Student: This site on the Appr-1-p processing protein mixes leucines, prolines and tyrosines with charges of both signs. How can a nanobody cover the greasy parts while satisfying the charged ones?

The target sequence is: MTRGRAALLELMHRYMGIAKAENFVILDGVSLLEIQKLTYLLQAWGENLQLRFMRGRYGPYAENLNHVLQRMEGHYLRGYGDRSEHVLKLRPIQLMPNAAATAQIWVDKNAPGLREGFTAIEELLLGFSSPYGVELLSTVHWVAIESGLESMPTVADVIQGVQDWSNRKQELFTPNHIQRAYDQLAKHGWLKS

The starting nanobody is: QVQLQESGGGLVMTGGSLRLSCAVSGRTFDDFTIAWFRQAPGKEREFVSGMVWDVDSTYSADSVKDRFTISRDKTKNTVYLQMNSLKPEDTAVYYCAAMDYAYISYIANPSFYQYWGQGTQVTVSS

The two are predicted to dock like this:
Amino acid sequence: MTRGRAALLELMHRYMGIAKAENFVILDGVSLLEIQKLTYLLQAWGENLQLRFMRGRYGPYAENLNHVLQRMEGHYLRGYGDRSEHVLKLRPIQLMPNAAATAQIWVDKNAPGLREGFTAIEELLLGFSSPYGVELLSTVHWVAIESGLESMPTVADVIQGVQDWSNRKQELFTPNHIQRAYDQLAKHGWLKS
Amino acid sequence: QVQLQESGGGLVMTGGSLRLSCAVSGRTFDDFTIAWFRQAPGKEREFVSGMVWDVDSTYSADSVKDRFTISRDKTKNTVYLQMNSLKPEDTAVYYCAAMDYAYISYIANPSFYQYWGQGTQVTVSS
């Protein structure tokens, strides 16, 4: 119904299409982790979602996005409103029937410029369309652009910045994988400050 | 570094029961998913059952859903697979594996698991 809601719903739909094509997915839906990273990338692309991203355990994280998801529960989404503790971050959130089509019609009529953002993200996500991939891309992007490094950081600077994020990041992401994410972002024009 | 060690495999008759154990060392499991996989000779590794350490929710392959139960003991840092009503087609090497819980939608995909045990043989005879 709103610009932010339509953007999120269409982004989830497009992401699921790529993820299913590239990976085996046992749970049908998109996790909060993945939604957080996808909306981070859309805002970094240039869409002002008014989200306040901060450095979190799983990369960039905006607490105020959670309220948007909660308000869409039962209308366009299902599976967000569980009482589970950390499991809320893990539980797949599913699009309700016709949610994607409704969002697409709304975007076509009211905000056709968002399609450029969706296409840019889809191209970026090729080979990275999983929770691991979107966390890696968003973390590398944050370190390169949002963390206060000088303009034009080297890949070595970015690798060091990701490793300094936490012991978890250091164990989870190899320098080789960080390099590949850096190259993907550079190739698609995401590393311009 | 997380290390996983399976035990409890062996020979059992059709219809019998067996309990596998996976001892975990290296750190606590507040953010990990643990799963059992199995591989029969000449076949691909397949998902059996998994769970998130901090939550009682479990996930199992349809072929074992009513016969196998995954559980854990936090005080012993151990995960179990209780296998009941065993069949010859359950014969395989059983592996314990762990991944970051953030990747739960991929619980059945072995490519997302960072840590693997060495495996324990289960043989079900007629």
């Amino acid at each position: 119904m709103t610009r932010g809601r339509a953007a999120l719903l269409e982004l989830m739909h497009r992401y699921m299409g790529i993820a299913k094509a590239e990976n085996f997915v046992i749970l049908d839906g998109v996790s909060l982790l993945e939604i957080q990273k996808l909306t981070y990338l859309l805002q970094a692309w240039g869409e002002n979602l008014q989200l306040r991203f901060m450095r979190g355990r799983y990369g960039p994280y905006a607490e105020n996005l959670n309220h948007v998801l909660q308000r869409m529960e039962g209308h366009y989404l299902r599976g967000y409103g569980d009482r589970s503790e950390h499991v809320l971050k893990l539980r797949p959130i599913q699009l309700m029937p016709n949610a994607a089509a409704t969002a697409q019609i709304w975007v076509d009529k009211n905000a056709p410029g968002l399609r450029e953002g969706f296409t840019a993200i889809e191209e970026l996500l090729l080979g990275f369309s999983s929770p691991y991939g979107v966390e890696l891309l968003s973390t590398v992007h944050w370190v390169a652009i949002e963390s206060g490094l000088e303009s034009m950081p080297t890949v070595a600077d970015v690798i060091q910045g990701v490793q300094d994020w936490s012991n978890r990041k250091q164990e989870l992401f190899t320098p080789n994988h960080i390099q590949r994410a850096y190259d993907q972002l550079a190739k698609h024009g995401w590393l311009k400050s | 570094q997380v290390q996983l060690q399976e035990s409890g495999g062996g020979l059992v008759m059709t219809g019998g029961s067996l309990r596998l154990s996976c001892a975990v060392s290296g750190r606590t499991f507040d953010d990990f998913t643990i799963a059992w996989f199995r591989q029969a000779p000449g076949k691909e590794r397949e998902f059996v059952s998994g769970m998130v350490w901090d939550v009682d929710s479990t996930y199992s392959a349809d072929s074992v859903k009513d016969r196998f139960t995954i559980s854990r003991d936090k005080t012993k840092n151990t995960v179990y697979l209780q296998m009941n009503s065993l069949k010859p087609e359950d014969t395989a090497v059983y592996y314990c594996a762990a991944m970051d819980y953030a990747y739960i939608s991929y619980i059945a995909n072995p490519s997302f698991y960072q840590y693997w045990g060495q495996g324990t043989q289960v043989t079900v005879s007629s």

Tutor: We can weigh that trial by trial, numbering each chain sequentially rather than by an antibody scheme. Every structure and binding outcome here is a computed prediction, with nothing measured.

Student: The first trial combines Arg27His, Ala102Leu and Tyr106Phe in the binder. Arg27 forms a salt bridge with target Glu171, Ala102 grazes target Leu90, and Tyr106 rests on target Val25 and Pro131.

Tutor: It ranks lower than the start. The variant cannot be placed confidently, so its contacts are unknown. Histidine is mostly neutral and may give up the salt bridge, but any of the replacements could be responsible.

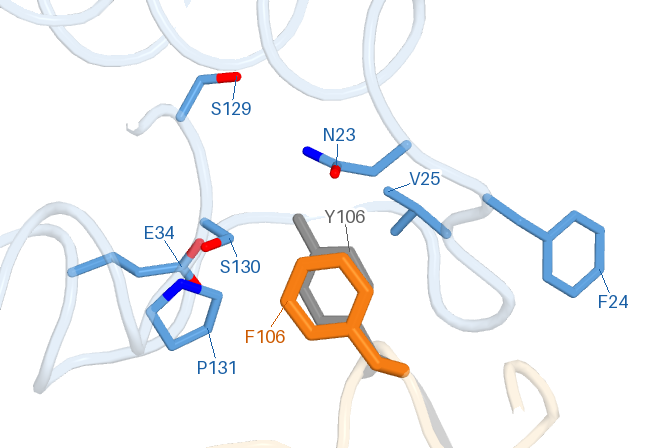
Tyr106Phe laid onto the earlier pose near target Val25 and Pro131, with the old side chain gray, the new one orange and target residues blue. The close-ups each come from a single predicted structure, whose polar contacts are dashed; only those that persist from model to model count as bonds in the text.

Student: What about Asp31Gly alone? The binder's Asp31 pairs with target Arg57.

Tutor: Predicted binding is reduced, with no reliable pose. Glycine removes the side chain and may loosen CDR1, so the lost charge need not be the explanation.

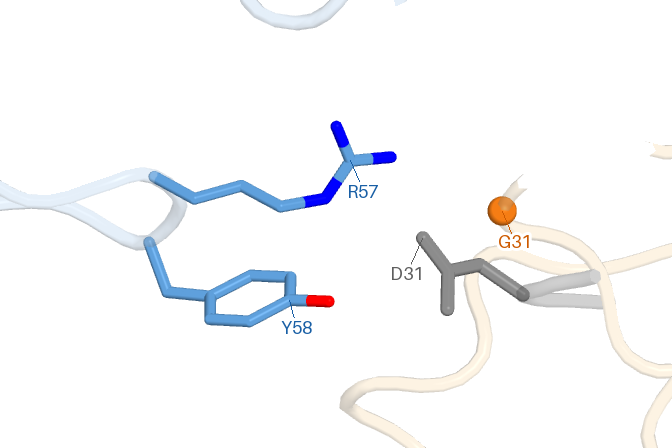
Asp31Gly beside target Arg57 and Tyr58.

Student: Next come Tyr103Phe, Tyr106Met and Phe112Val. On the target, Tyr103 touches Leu33 and Pro131, Tyr106 touches Val25 and Pro131, and Phe112 meets Ser130.

Tutor: Computed binding goes down, and the arrangement is uncertain. Losing two aromatic rings may leave CDR3 covering this patch less well.

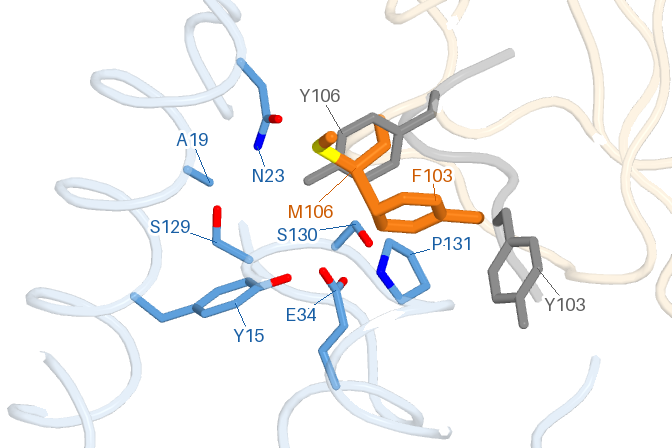
Tyr106Met and Tyr103Phe with target Asn23, Glu34 and Pro131.

Student: And Tyr101Phe, Tyr103Arg and Tyr106Trp? Tyr101 has no consistent partner, while the other two tyrosines flank target Pro131.

Tutor: The set is expected to reduce affinity. No dependable pose emerges, though a charge beside nonpolar residues, or a larger ring, could be hard to accommodate.

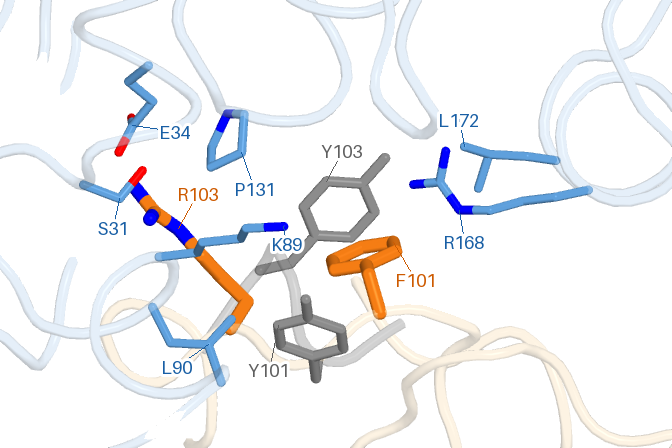
Tyr103Arg and Tyr101Phe laid onto the earlier pose near target Leu90, Pro131 and Arg168.

Student: Suppose Tyr101Phe comes with Ile104Thr and Tyr106Leu. Tyr101 lacks a steady contact, Ile104 leans on target Leu90, and Tyr106 on target Val25 and Pro131.

Tutor: Predicted affinity is lower, and the binder's position is unresolved. Threonine and leucine both offer less nonpolar surface than the residues they replace, which may matter.

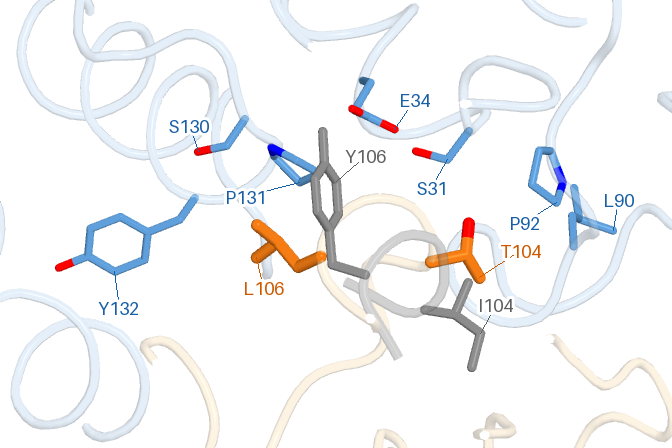
Tyr106Leu and Ile104Thr with target Leu90, Pro92 and Pro131.

Student: How do Arg27His, Tyr106Met and Gln114Arg fare? In the same order, the old residues pair with target Glu171, cover Val25 and Pro131, and brush Leu172.

Tutor: They rank lower, without a trustworthy pose. Adding a positive charge at binder position 114 evidently does not offset whatever is lost.

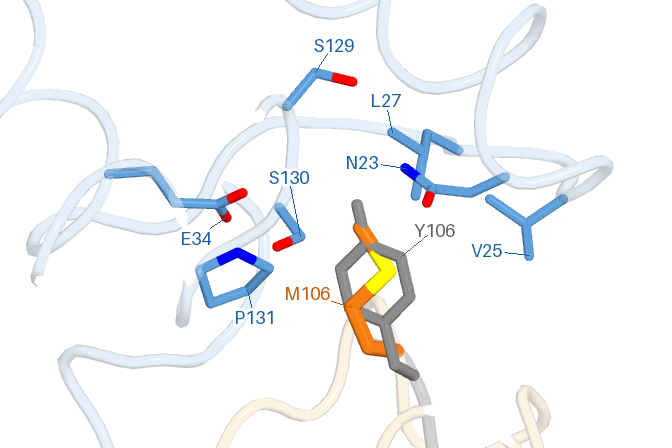
Tyr106Met near target Val25, Leu27 and Pro131.

Student: Now take Tyr59Phe, Ser105Gly and Tyr106Met. Tyr59 has no regular contact, Ser105 skims target Val25, Ile26, Leu27 and Pro92, and Tyr106 sits against target Val25 and Pro131.

Tutor: Predicted binding is reduced, and the placement is unclear. Every variant replacing Tyr106 has fallen so far, which suggests it matters, although it has never changed alone.

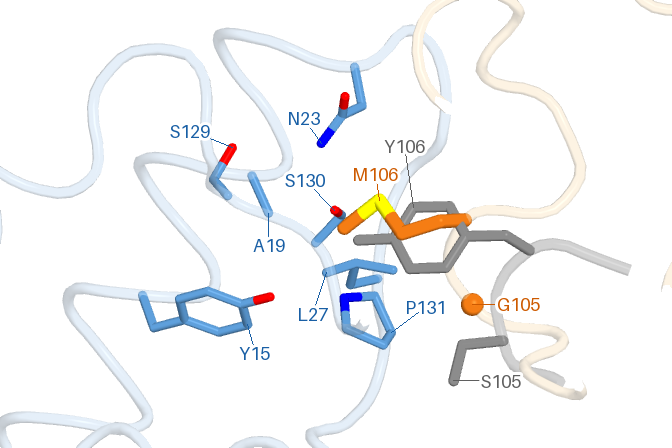
Tyr106Met and Ser105Gly with target Asn23, Leu27 and Pro131.

Student: What does Gln114Tyr do by itself? The glutamine only just reaches target Leu172.

Tutor: Computed binding goes down. With no credible pose, contacts cannot explain why, though the bulky ring may fit poorly.

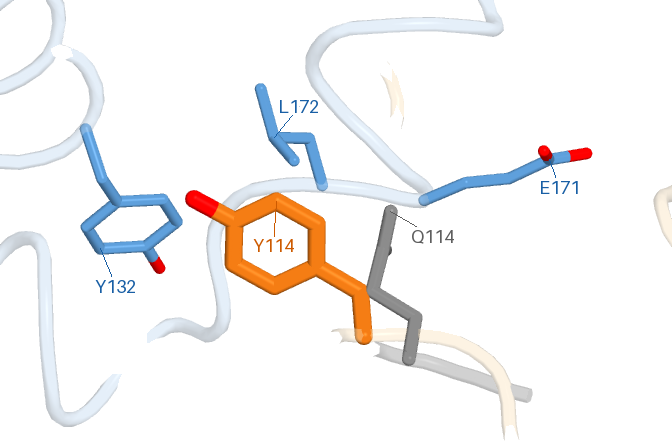
Gln114Tyr near target Tyr132, Glu171 and Leu172.

Student: And Ser105Asp, where the serine lightly touches target Val25, Ile26, Leu27 and Pro92?

Tutor: This is expected to reduce affinity. The pose is uncertain, but a carboxylate would plausibly pay to shed water among those nonpolar neighbours.

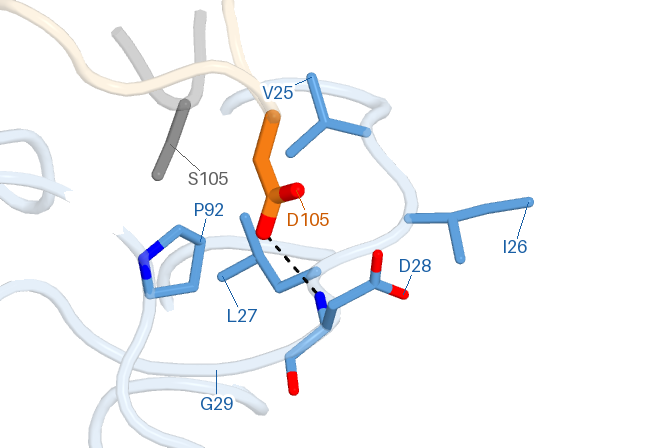
Ser105Asp beside target Val25, Ile26, Leu27 and Pro92.

Student: Then there is Ile107Trp. The binder's Ile107 makes no lasting contact with the target.

Tutor: Predicted binding is improved, and this becomes the best design so far. Trp107 has no steady partner either. Elsewhere, the binder's Val2 gains a backbone hydrogen bond to target Glu171, Val55 meets target His86, and Asp100 forms a salt bridge with target Arg57. The tryptophan may act indirectly by shaping CDR3.

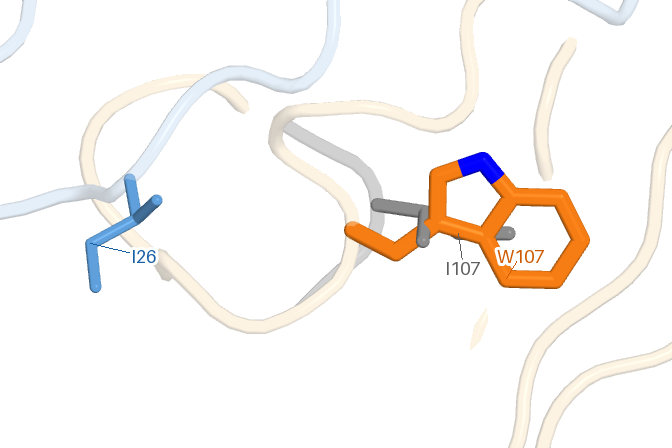
Ile107Trp with target Ile26.

Student: On that background, consider Arg27Phe, Tyr101Ser and Tyr106Asn. Arg27 pairs with target Glu171 and lies against Arg168, close to its like charge and that of Arg57. Tyr101 now nestles among target Leu33, Tyr58, Pro131 and Tyr132 and hydrogen bonds to Glu135. Tyr106 covers target Leu27 and Pro131.

Tutor: Predicted affinity is far lower, with no convincing pose. Removing a salt bridge and two well-packed rings together probably strips away too much interface.

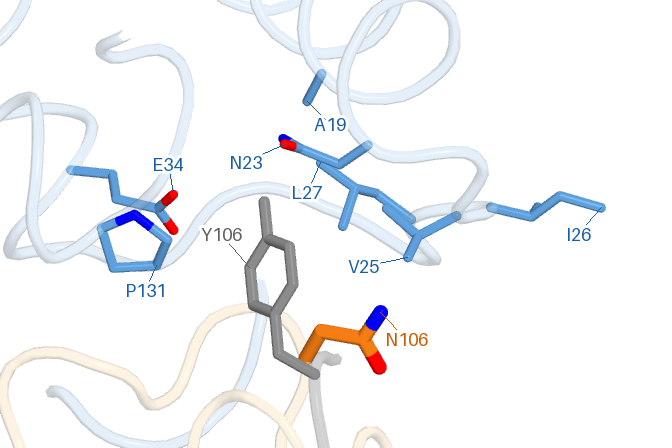
Tyr106Asn near target Val25, Leu27 and Pro131.

Student: What about Asp31Trp, Trp107Ile and Gln114His? Asp31 pairs with target Arg57 and hydrogen bonds to Tyr58, Trp107 has no stable partner, and Gln114 lies against target Tyr132 and Leu172.

Tutor: The variant ranks far lower and cannot be positioned reliably. Undoing the earlier gain from Trp107 is a plausible cause, but it is not isolated here.

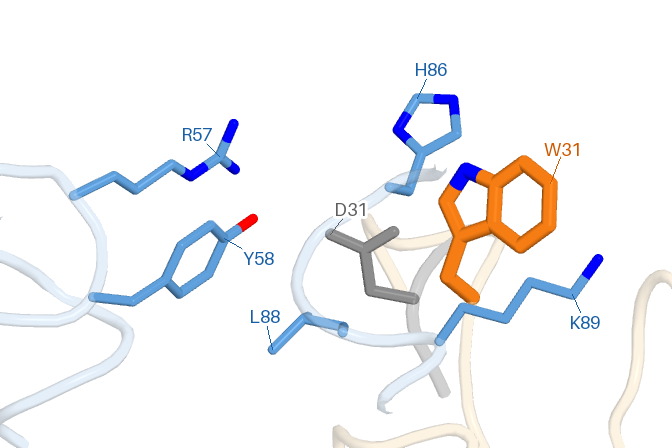
Asp31Trp with target Arg57, Tyr58, His86 and Lys89.

Student: Another trial combines Arg27Lys, Tyr101Leu and Ile104Ala. Arg27 bridges to target Glu171, Tyr101 occupies the patch around target Tyr58 and Glu135, and Ile104 touches target Pro92.

Tutor: Computed binding goes down sharply, and the pose is in doubt. Lysine keeps the charge, but leucine cannot make the tyrosine's hydrogen bond and alanine covers little, so the losses may add up.

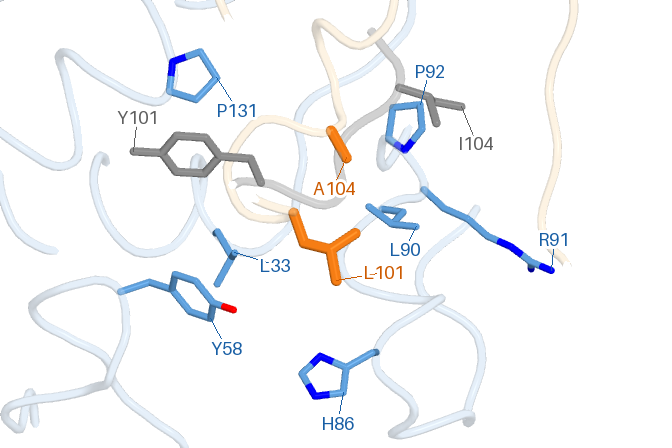
Tyr101Leu and Ile104Ala with target Leu33, Tyr58, Pro92 and Pro131.

Student: How about Ala102Pro, Tyr103Ile and Gln114His? On the target, Ala102 grazes Lys89 and Leu90, Tyr103 contacts Ser31 and Pro131, and Gln114 contacts Tyr132 and Leu172.

Tutor: Together they are expected to enhance affinity, and all three carry forward. Pro102 brushes target Tyr58 and Leu90, Ile103 adds target Leu33 to the tyrosine's partners, and His114 keeps the glutamine's. Proline may stiffen the loop while isoleucine fits the nonpolar patch, but the credit cannot be divided.

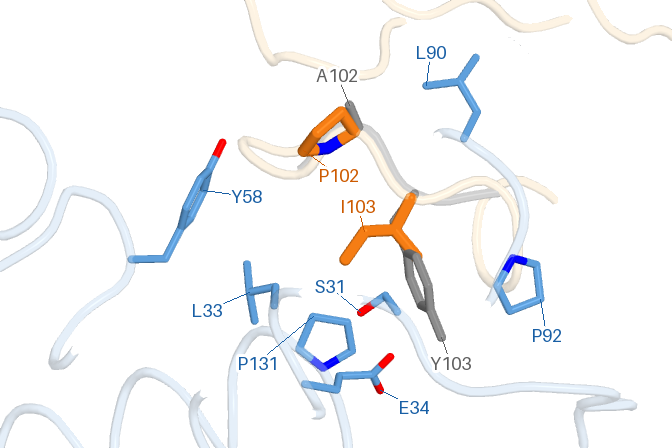
Tyr103Ile and Ala102Pro with target Ser31, Leu33, Leu90 and Pro131.

Student: What happens with Arg27Phe alone? The arginine still pairs with target Glu171, near the positive Arg57 and Arg168.

Tutor: It ranks far lower than the best design so far. Phe27 finds no steady partner. The binder's Phe29 reaches target Arg57, but Asp31 loses its hydrogen bond to target Tyr58, and Val55 leaves target His86. The arginine's salt bridge and packing apparently outweigh any repulsion.

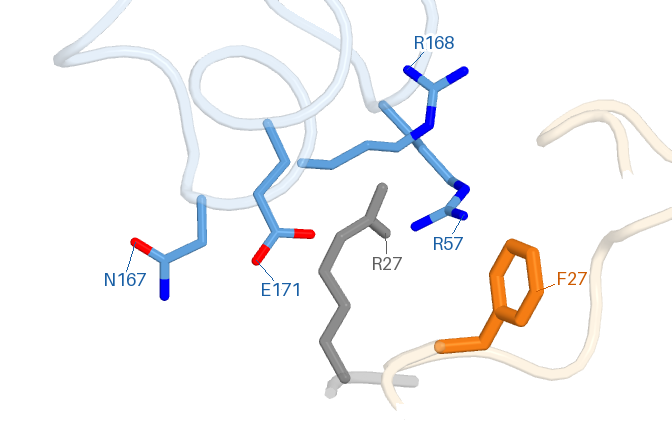
Arg27Phe near target Arg57, Arg168 and Glu171.

Student: And Asp31Trp alone, replacing the aspartate that bonds to target Arg57 and Tyr58?

Tutor: Predicted binding is essentially unchanged, so it is not kept. Trp31 only skims target Tyr58 and His86. The salt bridge seems dispensable here, perhaps because tryptophan supplies some compensating surface that glycine could not.

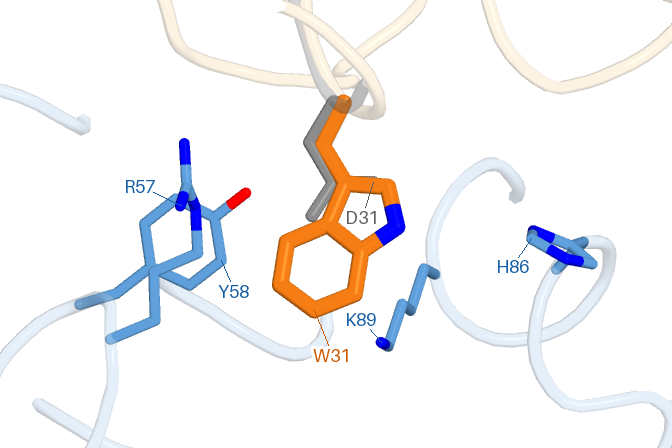
Asp31Trp beside target Arg57, Tyr58 and His86.

Student: Next are Pro102Ala, Ile103Phe and Trp107Ile. Pro102 lightly touches target Tyr58 and Leu90, Ile103 meets target Ser31, Leu33 and Pro131, and Trp107 has no regular contact.

Tutor: Predicted affinity is lower. Yet Ala102 settles against target Leu90, Phe103 keeps the isoleucine's partners, and Ile107 remains unpartnered. The binder's Val55 and Phe112 even gain target Val87 and Pro131, respectively. Contacts do not explain the drop, which may reflect a less well-supported loop.

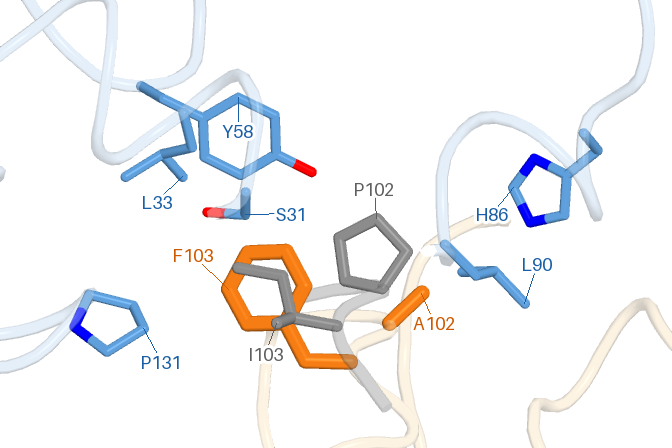
Ile103Phe and Pro102Ala with target Ser31, Leu33, Leu90 and Pro131.

Student: What of Asp31Trp with Asn109Ser and Ser111Asn? Asp31 bonds to target Arg57 and Tyr58, Asn109 hydrogen bonds to the backbone of target Asn23, and Ser111 has no steady partner.

Tutor: Computed binding goes up, and all three are kept. Trp31 now lies against target His86 and Lys89, Ser109 grazes target Val25, and Asn111 has no consistent contact. The binder's Asp30 gains a backbone hydrogen bond to target Arg57. Since Asp31Trp alone was neutral, the gain seems to need one or both CDR3 replacements, possibly through a shift that seats the tryptophan.

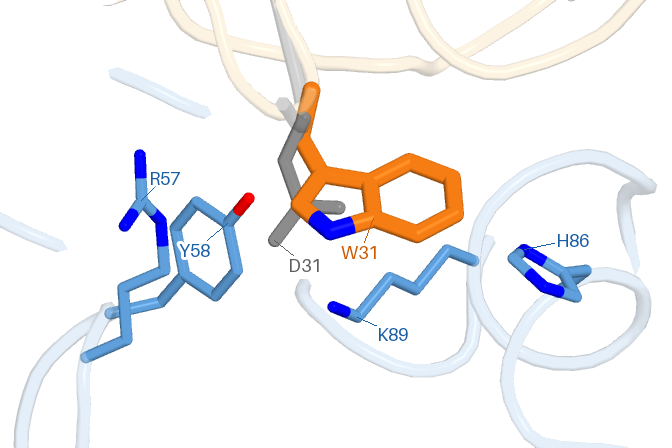
Asp31Trp with target Arg57, Tyr58, His86 and Lys89.

Student: Which design is best overall?

Tutor: That last one, which ranks far higher than the start, although its predicted interface is only moderately confident. It carries Asp31Trp, Ala102Pro, Tyr103Ile, Ile107Trp, Asn109Ser, Ser111Asn and Gln114His.

Its sequence is: QVQLQESGGGLVMTGGSLRLSCAVSGRTFDWFTIAWFRQAPGKEREFVSGMVWDVDSTYSADSVKDRFTISRDKTKNTVYLQMNSLKPEDTAVYYCAAMDYPIISYWASPNFYHYWGQGTQVTVSS

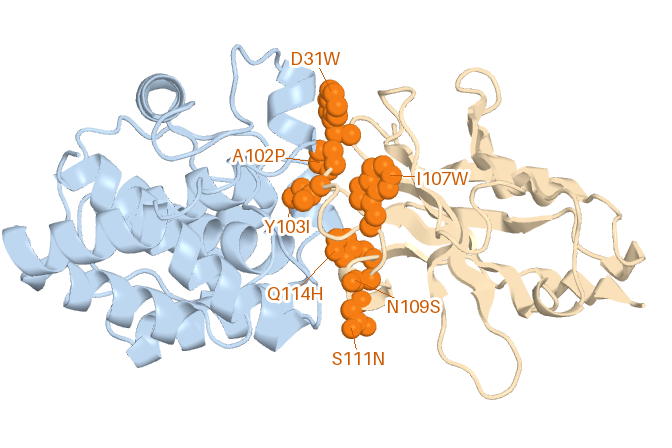
The final complex, with the target pale blue, the binder pale orange and side chains that differ from the start as orange spheres.

Student: So what does this target want from a binder?

Tutor: The predictions favor a largely nonpolar CDR3 with well-placed charges. The binder's Arg27 pairs with target Glu171, and Asp100 with target Arg57 and Arg168. Tyr101 and Tyr106 lay their rings against target Pro131 and its surroundings while hydrogen bonding to target Glu135 and Glu34, respectively, although neither was replaced alone.

Branched nonpolar side chains fill in around them: Ile103 against target Leu33, and Val52, Val55 and Ile104 against target Leu90, with Ile104 adding a backbone hydrogen bond. At the edges, Phe112 covers target Asn23 and Ser130, and His114 covers target Tyr132 and Leu172. Trp107 is favored despite lacking a steady contact, while Pro102 and Trp31 are supported only as parts of combinations.

The predictions argue against phenylalanine at binder position 27 and, on the starting design, against glycine at 31, aspartate at 105 and tyrosine at 114. More tentatively, they favor leaving Tyr101, Ile104 and Tyr106 intact, since every combination that replaced any of them ranks lower.